Target, a YqcC-like domain-containing protein: MSDQAEVYDELAAALRELEATMRATNLWRMEEPEARAFNSQQPFCIDTMSMPQWLRYIFIARLQILVDNRAPLPASCDVAPAVDAWLIQDGAGAQDRALMKKVVEDIDRLVTHN

Starting antibody Fv: VH: QVQLQESGPGLVKPSETLSLTCTVSGFSVSGSGWHWVRQAPGKGLEWLGVIEVGVWTFYNTPFTSRLTISVDTSKNQFSLKLSSVTAADTAVYYCAREVRYYFEHWGQGTLVTVSS VL: EIVLTQSPDFQSVTPKEKVTITCRASQSVSNRLHWYQQKPDQSPKLLIKHASTLESGIPSRFSGSGSGTDFTLTINSLEAEDAATYYCQQGFIEPYTFGQGTKLEIK

Predicted structure:
């Protein structure tokens, strides 16, 4: 049975795991972007904030609202490739990349396969 | 200056697939959320769904089984396919660009009539 | 989904009068409530974003107010060209939704 209540519980747990992983890889502690940064017209707001800022203040924040309201989930989600690409450009070590890729892939899968 | 223009057949037979393309100029389709909104004759606006490239796709609940929104980045276009159409799908279809939760740019709209 | 209820559905008004249109959300949408004007055979046009911010190029006789669940679009000193249908839209959570519309006609 594809139980929507179970999907929301799993997604909530996956969002907590993403936060925990970002803390463990030193990607969580950063300043909230200025209000104007959220008006970016570039993918992932790449011209006004970092990928960790985008993950924390846009991606996690938006998905948490969906979970909290038991709202319909996206038909597809495919954020993990962009996160991995950014980590490569940022010079992250292989272990940190693997940890981050895994937790974001888990969220992508849960949203897409709900 | 951002411009959006819908194109596609104005007449579709029942049970067939409605297919529309929005051509975007003045901005990359890889940025922003790209939406489809429709309006049945004499009725209000109905949000159909959105694609944000490399992030996600959302479809409004009544359309989850019939609607596909896709992007062709090489042509700077995004598209709508709505399968198994009926007369209830007759509407003006708009493409729109989201900026921070609102629709700043709209196409001119294209009427699609579903009729035998 | 968040239901937006506009009032009134229809209003016939005299030029130079003040017009108030309300939009009530079924749950809080914070300030992510936006207003559009649509004239016959035209696409919607953004008037007010984020409850109260006037879009560039829109006459100052238009204003918006409210937050949470109760929002108001005000037209001070109505002009003949303001005859149109007005829609509110929430961008707080997908699916984005529109109010049912308020049609203004000029007497």
């Amino acid at each position: 049975m594809s139980d929507q209540a179970e999907v929301y519980d799993e997604l909530a747990a996956a969002l907590r795991e993403l936060e925990a992983t970002m803390r463990a890889t030193n990607l969580w502690r950063m300043e909230e972007p200025e209000a104007r940064a959220f008006n970016s017209q570039q993918p992932f707001c790449i011209d006004t904030m970092s990928m960790p800022q985008w993950l924390r203040y846009i991606f996690i924040a938006r998905l948490q609202i969906l979970v909290d309201n038991r709202a319909p989930l996206p038909a597809s989600c495919d954020v993990a490739p962009a996160v991995d690409a950014w980590l490569i450009q940022d010079g992250a070590g292989a272990q940190d990349r693997a940890l981050m890729k895994k937790v974001v892939e888990d969220i992508d899968r849960l949203v897409t396969h709900n | 200056q951002v411009q959006l223009q819908e194109s596609g057949p104005g007449l579709v037979k029942p049970s067939e697939t409605l297919s529309l393309t929005c051509t975007v100029s003045g901005f990359s389709v890889s940025g922003s959320g790209w939406h489809w909104v429709r309006q049945a004759p004499g009725k209000g606006l109905e949000w159909l769904g959105v694609i944000e490239v490399g992030v996600w796709t959302f479809y409004n609940t009544p359309f989850t089984s019939r609607l596909t929104i896709s992007v062709d980045t090489s042509k700077n276009q995004f598209s709508l396919k709505l399968s198994s159409v009926t007369a209830a799908d007759t509407a003006v279809y708009y493409c729109a660009r989201e900026v921070r939760y609102y629709f700043e740019h709209w196409g001119q709209g294209t009427l699609v009539t579903v009729s035998s | 989904e968040i239901v937006l209820t506009q009032s009134p559905d229809f209003q016939s008004v005299t030029p130079k009068e003040k017009v108030t249109i309300t939009c009530r959300a079924s749950q809080s949408v914070s300030n992510r409530l936006h207003w559009y004007q649509q004239k016959p055979d035209q696409s919607p046009k953004l008037l007010i974003k984020h409850a109260s911010t006037l879009e560039s190029g829109i006459p100052s006789r238009f204003s918006g107010s409210g937050s949470g669940t109760d929002f108001t679009l005000t037209i001070n000193s109505l002009e003949a060209e303001d005859a149109a249908t007005y829609y509110c839209q929430q961008g707080f959570i997908e699916p984005y939704t529109f109010g049912q519309g308020t049609k203004l006609e000029i007497k």

The site combines several parts of the target: a stretch from Phe38 to Phe44, a helical face carrying Trp54, Phe59, Arg62, Leu63, Ile65 and Leu66, and a loop and short strand from Ala71 to Asp78. CDR-H2 pairs with that strand through backbone hydrogen bonds and lays its side chains on the hydrophobic surface beside it. CDR-H3 reaches Asn39 and Arg62, CDR-H1 meets Gln41, and the light chain covers the area around Ile65 and Asn69.

Binder residues take the prefix H: or L: for the heavy or light chain and are numbered sequentially along each, while target residues have no prefix. Every structure and binding effect described here is predicted by computation, not measured. Each trial is made from, and compared with, the best design so far, called the reference.

Trial 1 makes the substitution H:Trp56Tyr, and the predicted effect is strongly negative. In the starting design, this CDR-H2 tryptophan rests against Phe59, Leu63, Pro74 and Cys77, spanning the gap between the helical face and the strand. The tyrosine cannot be placed reliably, so its contacts are unknown. A reasonable guess is that its smaller ring and polar hydroxyl are a poor replacement for a broad indole on this hydrophobic surface. The starting design remains the reference.

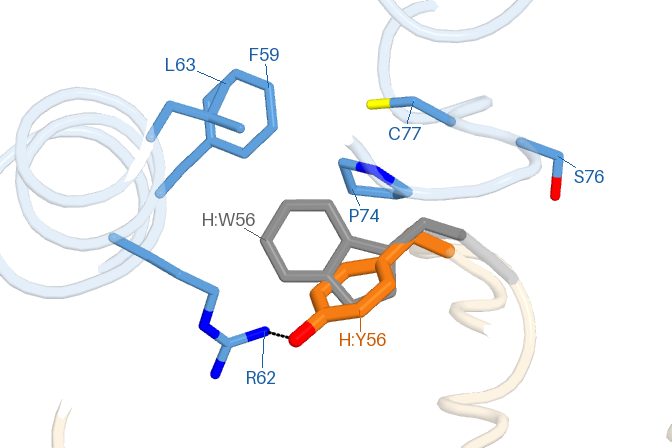
H:Trp56Tyr, with the old side chain in gray, the new one in orange, and target residues including Phe59, Leu63, Pro74 and Cys77 in blue. Only one of the repeated predictions is pictured each time, with dashes for its possible hydrogen bonds; the description keeps to bonds found in a majority of the models.

Trial 2 combines H:Thr57Ile with H:Phe58Tyr, and the pair is predicted to bind better. Isoleucine gives up the threonine's side-chain hydrogen bond to Ser76 but keeps the backbone pairing with Ala75 and Ser76. Tyrosine retains the phenylalanine's contacts with Leu66, Leu73 and Pro74, and also touches Pro72 and hydrogen bonds to its backbone. Elsewhere, H:Glu52 gains a salt bridge to Arg62 and H:Trp56 loses contact with Phe59.

Adding a hydroxyl that can reach a backbone carbonyl, while preserving the ring's packing, makes chemical sense. Still, the substitutions arrive together, so neither can be given the credit alone. Both go into the new reference.

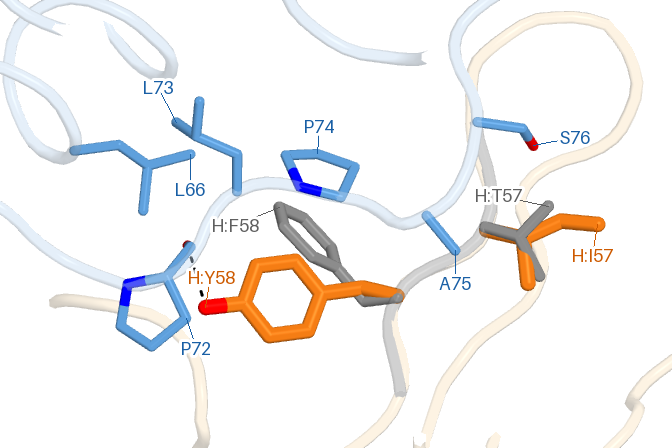
H:Thr57Ile and H:Phe58Tyr beside target Leu66 and the segment from Pro72 to Ser76.

With H:Gly31Asn in trial 3, predicted affinity falls. The CDR-H1 glycine only skims the target from Ser40 to Pro43, whereas asparagine sits against Pro43. H:Arg97 gains a hydrogen bond to Gln41, but H:Val99 loses its contact with Asn39. The added side chain may shift how the neighboring loops meet the target, or CDR-H1 may need glycine's backbone freedom. Glycine stays.

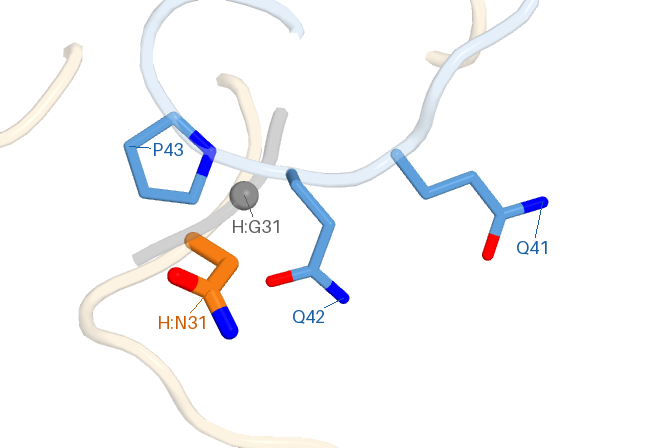
H:Gly31Asn next to target Gln41, Gln42 and Pro43.

Trial 4, H:Tyr58Gln, is predicted to be harmful. Glutamine hydrogen bonds to the backbone of Pro72 and Leu73 and still touches Pro74, but it lacks the ring's packing against Leu66, Pro72 and Leu73. H:Val55 also loses Val79 and L:Ile93 loses Leu66, although L:Pro95 picks up Pro72. The likely lesson is that hydrogen bonds to this loop do not make up for an aromatic surface covering its leucines and prolines. The reference keeps tyrosine.

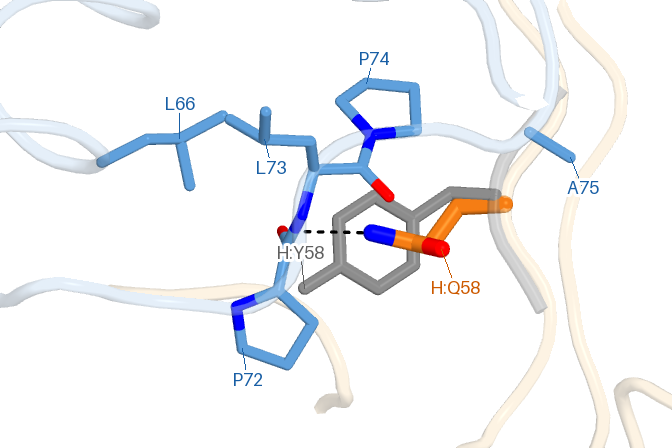
H:Tyr58Gln with target Leu66, Pro72, Leu73 and Pro74.

In trial 5, H:Arg100Asn gives a design predicted to bind more tightly. This CDR-H3 arginine hydrogen bonds to Asn39 in the starting design, but in the current reference it only leans on Phe38. Asparagine keeps the Phe38 contact and makes a hydrogen bond to Asn39 as well. A short amide seems to have the reach to do both, probably with less flexibility to give up on binding than arginine. The substitution is carried forward.

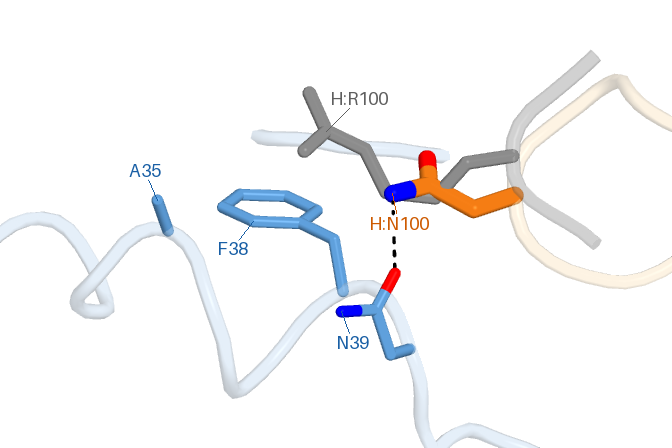
H:Arg100Asn facing target Ala35, Phe38 and Asn39.

Trial 6 pairs H:Phe27Arg with H:Tyr101Met, and the predicted effect is negative. In CDR-H1, arginine lies against Gln41 as the phenylalanine does and adds a hydrogen bond to it. In CDR-H3, the tyrosine only grazes Arg62 in the reference, and methionine makes no consistent contact with the target. These contacts do not explain the loss. Either aromatic ring might help support its own loop, but their effects cannot be separated here, and neither substitution is kept.

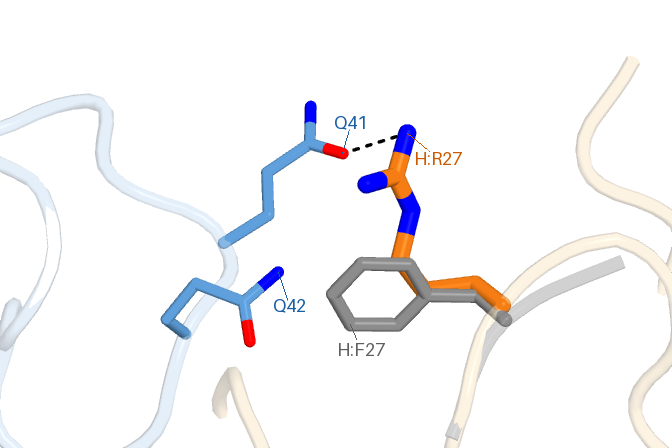
H:Phe27Arg near target Gln41 and Gln42.

Trial 7 applies H:Trp56Tyr to the current reference, and the design is predicted to bind far more weakly. This time the tyrosine's contacts can be read. It keeps the tryptophan's packing against Arg62, Pro74 and Cys77 and adds a hydrogen bond to Arg62, but it no longer reaches Leu63. A large predicted loss in two backgrounds suggests that this spot needs the full hydrophobic bulk of the indole, and that a polar contact is poor compensation. Tryptophan is retained.

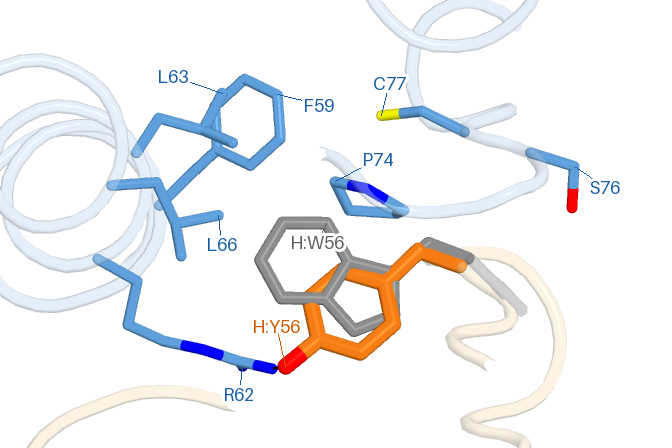
H:Trp56Tyr among target Phe59, Arg62, Leu63, Pro74 and Cys77.

Predicted affinity falls sharply in trial 8, with H:Asn100Met. Methionine still touches Phe38 but does not make the hydrogen bond to Asn39. Meanwhile H:Arg97 loses its contact with Gln41, and H:Ser30 gains one with Pro43. Since arginine, asparagine and methionine all reach Phe38, the polar link to Asn39 is the more likely reason asparagine stands out. The reference is unchanged.

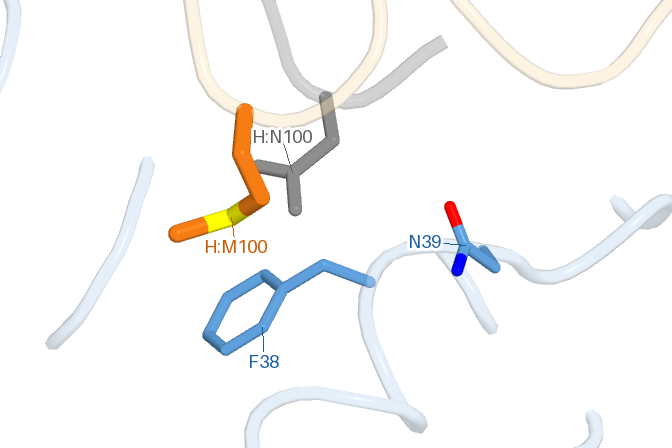
H:Asn100Met beside target Phe38 and Asn39.

Trial 9 introduces H:Gly54Tyr, which is predicted to be harmless but no real help. The CDR-H2 glycine has only glancing contact with Phe44, Asp78 and Val79. Tyrosine settles against Pro43 and Phe44, and H:Ile57 gains a backbone hydrogen bond to Ser76. There is evidently room for a ring, though the cost of replacing a loop glycine may cancel what the new contacts offer. The substitution is not adopted.

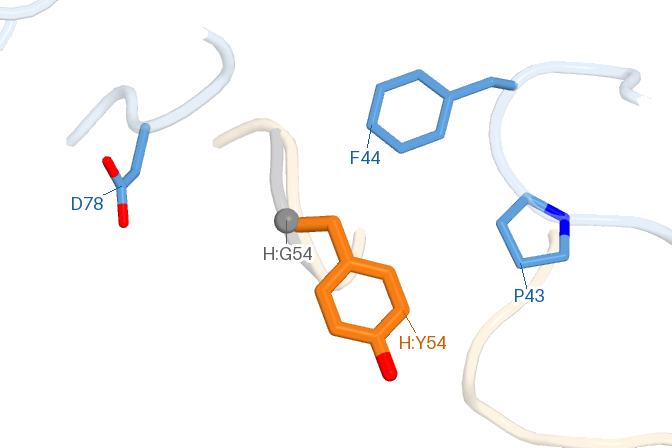
H:Gly54Tyr with target Pro43, Phe44 and Asp78.

Trial 10, H:Glu104Arg, leaves predicted affinity about where it is. The glutamate just brushes Gln41, and arginine finds no lasting partner on the target. That a full charge reversal matters so little suggests this position lies outside the working interface. Glutamate stays in the reference.

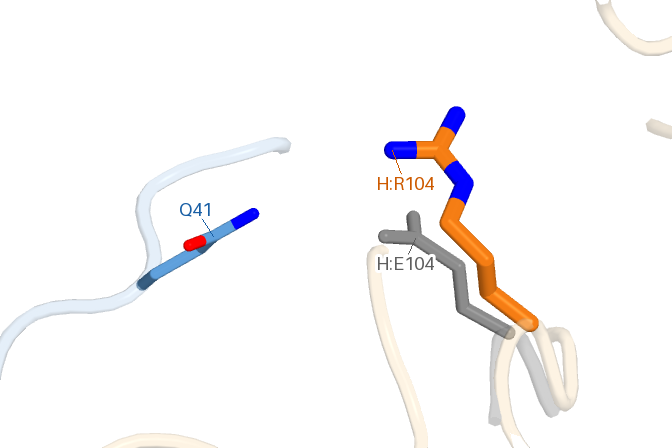
H:Glu104Arg and target Gln41.

In trial 11, H:Ile57Met is predicted to bind worse. Methionine preserves the backbone pairing with Ala75 and Ser76 and even adds a backbone hydrogen bond to Ser76, so the contacts do not account for the result. One possibility is that a beta-branched residue, such as isoleucine or the original threonine, better holds the extended backbone that strand pairing requires. Isoleucine is kept.

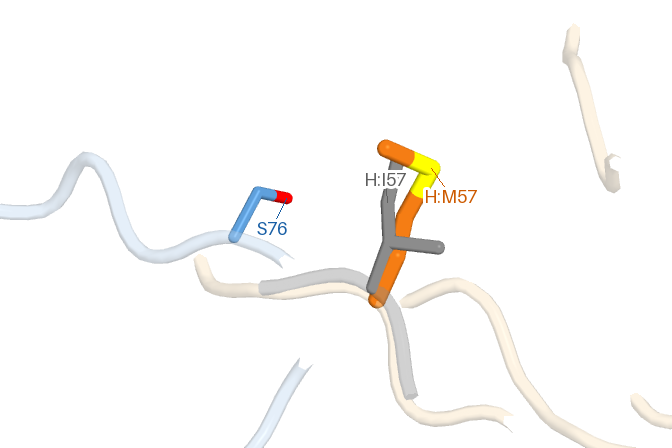
H:Ile57Met alongside target Ser76.

Trial 12 makes H:Asn100Pro and L:Phe92Tyr together, with a strongly negative predicted effect. Proline loses the hydrogen bond to Asn39 and hardly reaches Phe38, and its ring also restricts the CDR-H3 backbone. In CDR-L3, tyrosine contacts Ile65 just as phenylalanine does. The visible losses point toward the proline, but L:Phe92Tyr is not tested alone and cannot be cleared. Both are dropped.

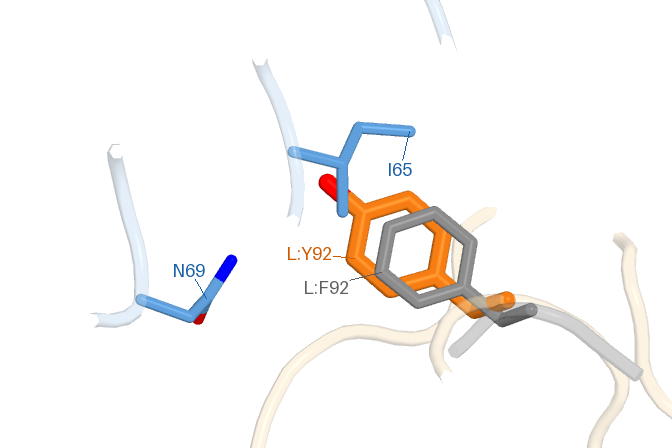
L:Phe92Tyr near target Ile65 and Asn69.

With L:Glu94Gln in trial 13, predicted affinity rises. The CDR-L3 glutamate forms a salt bridge with Arg62, while glutamine makes only light contact with Arg62, Leu66 and Ala71, so the contacts alone do not explain the gain. Arg62 has another acidic partner available in H:Glu52, however. A second carboxylate near hydrophobic Leu66 and Ala71 may cost more to strip of water than its salt bridge repays, and a neutral amide of similar size would ease that cost. This design becomes the reference.

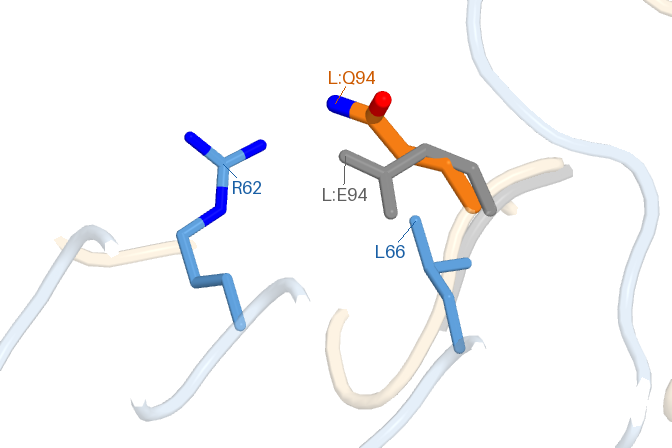
L:Glu94Gln next to target Arg62 and Leu66.

Trial 14, H:Asn100Val, is predicted to be very harmful. Valine touches both Phe38 and Asn39, but its side chain cannot hydrogen bond, and H:Arg97 again loses contact with Gln41. Valine is close to asparagine in size, so being compact is apparently not enough. As with methionine, the inference is that Asn39 needs a polar partner, which may also help position the rest of CDR-H3. Asparagine remains.

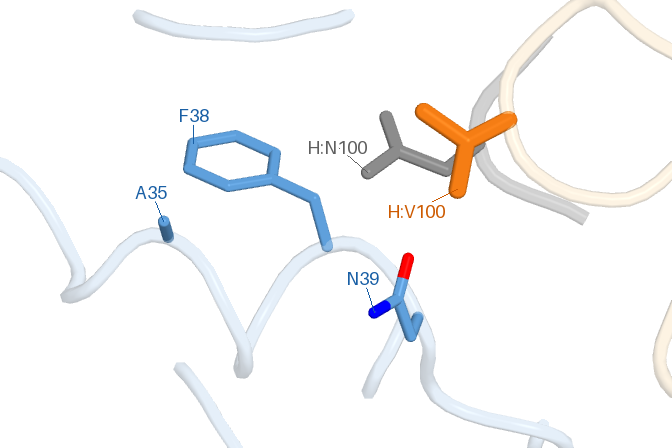
H:Asn100Val facing target Ala35, Phe38 and Asn39.

Trial 15 combines H:Tyr58Met and H:Val99Glu, and the result is predicted to bind much worse. Methionine keeps Leu73 and Pro74 but loses both the packing and the hydrogen bond at Pro72, which L:Pro95 now touches. In CDR-H3, glutamate lies against Asn39 as valine does, bringing in a charge with no salt bridge to the target, and the adjacent H:Asn100 loses Phe38. Either substitution, or both, could be responsible, and neither is carried forward.

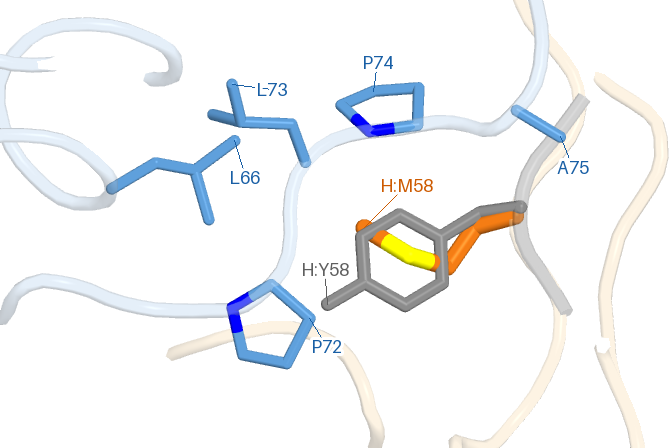
H:Tyr58Met with target Leu66 and the segment from Pro72 to Ala75.

The best design overall is the one from trial 13, carrying H:Thr57Ile, H:Phe58Tyr, H:Arg100Asn and L:Glu94Gln. It is predicted to bind far better than the starting design, and its interface is modelled with confidence.

Final Fv: VH: QVQLQESGPGLVKPSETLSLTCTVSGFSVSGSGWHWVRQAPGKGLEWLGVIEVGVWIYYNTPFTSRLTISVDTSKNQFSLKLSSVTAADTAVYYCAREVNYYFEHWGQGTLVTVSS VL: EIVLTQSPDFQSVTPKEKVTITCRASQSVSNRLHWYQQKPDQSPKLLIKHASTLESGIPSRFSGSGSGTDFTLTINSLEAEDAATYYCQQGFIQPYTFGQGTKLEIK

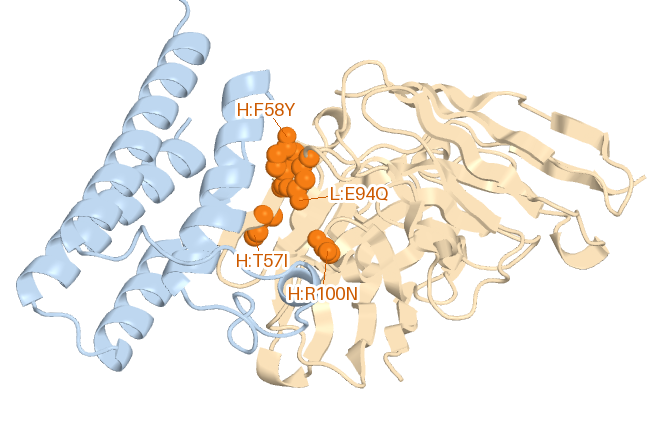
The whole final complex, with the target in pale blue, the binder in pale orange and the side chains that differ from the start as orange spheres.

The predictions favor a binder that anchors CDR-H2 along the target's short strand and covers the hydrophobic surface next to it. That means tryptophan at H:56, reaching from Leu63 to Pro74 and Cys77, followed by isoleucine at H:57 for the backbone pairing and tyrosine at H:58, whose ring covers Pro72 to Pro74 while it hydrogen bonds to the Pro72 backbone. The last two are favored as a pair, and each outdoes the single replacement tried for it. In CDR-H3, the preference is for asparagine at H:100, touching Phe38 and hydrogen bonding to Asn39. Around Arg62, it is for neutral glutamine at L:94, with H:Glu52 supplying the salt bridge. H:Val55 and L:Ile93 add broad hydrophobic contact in the model, though no trial varies them.

The predictions tolerate tyrosine at H:54 and arginine at H:104 without rewarding either. They argue against replacing H:Gly31 with asparagine, giving up the ring at H:58, or removing the rings at H:27 and H:101 together. Above all, they argue against shrinking H:Trp56 to tyrosine or putting a nonpolar side chain at H:100.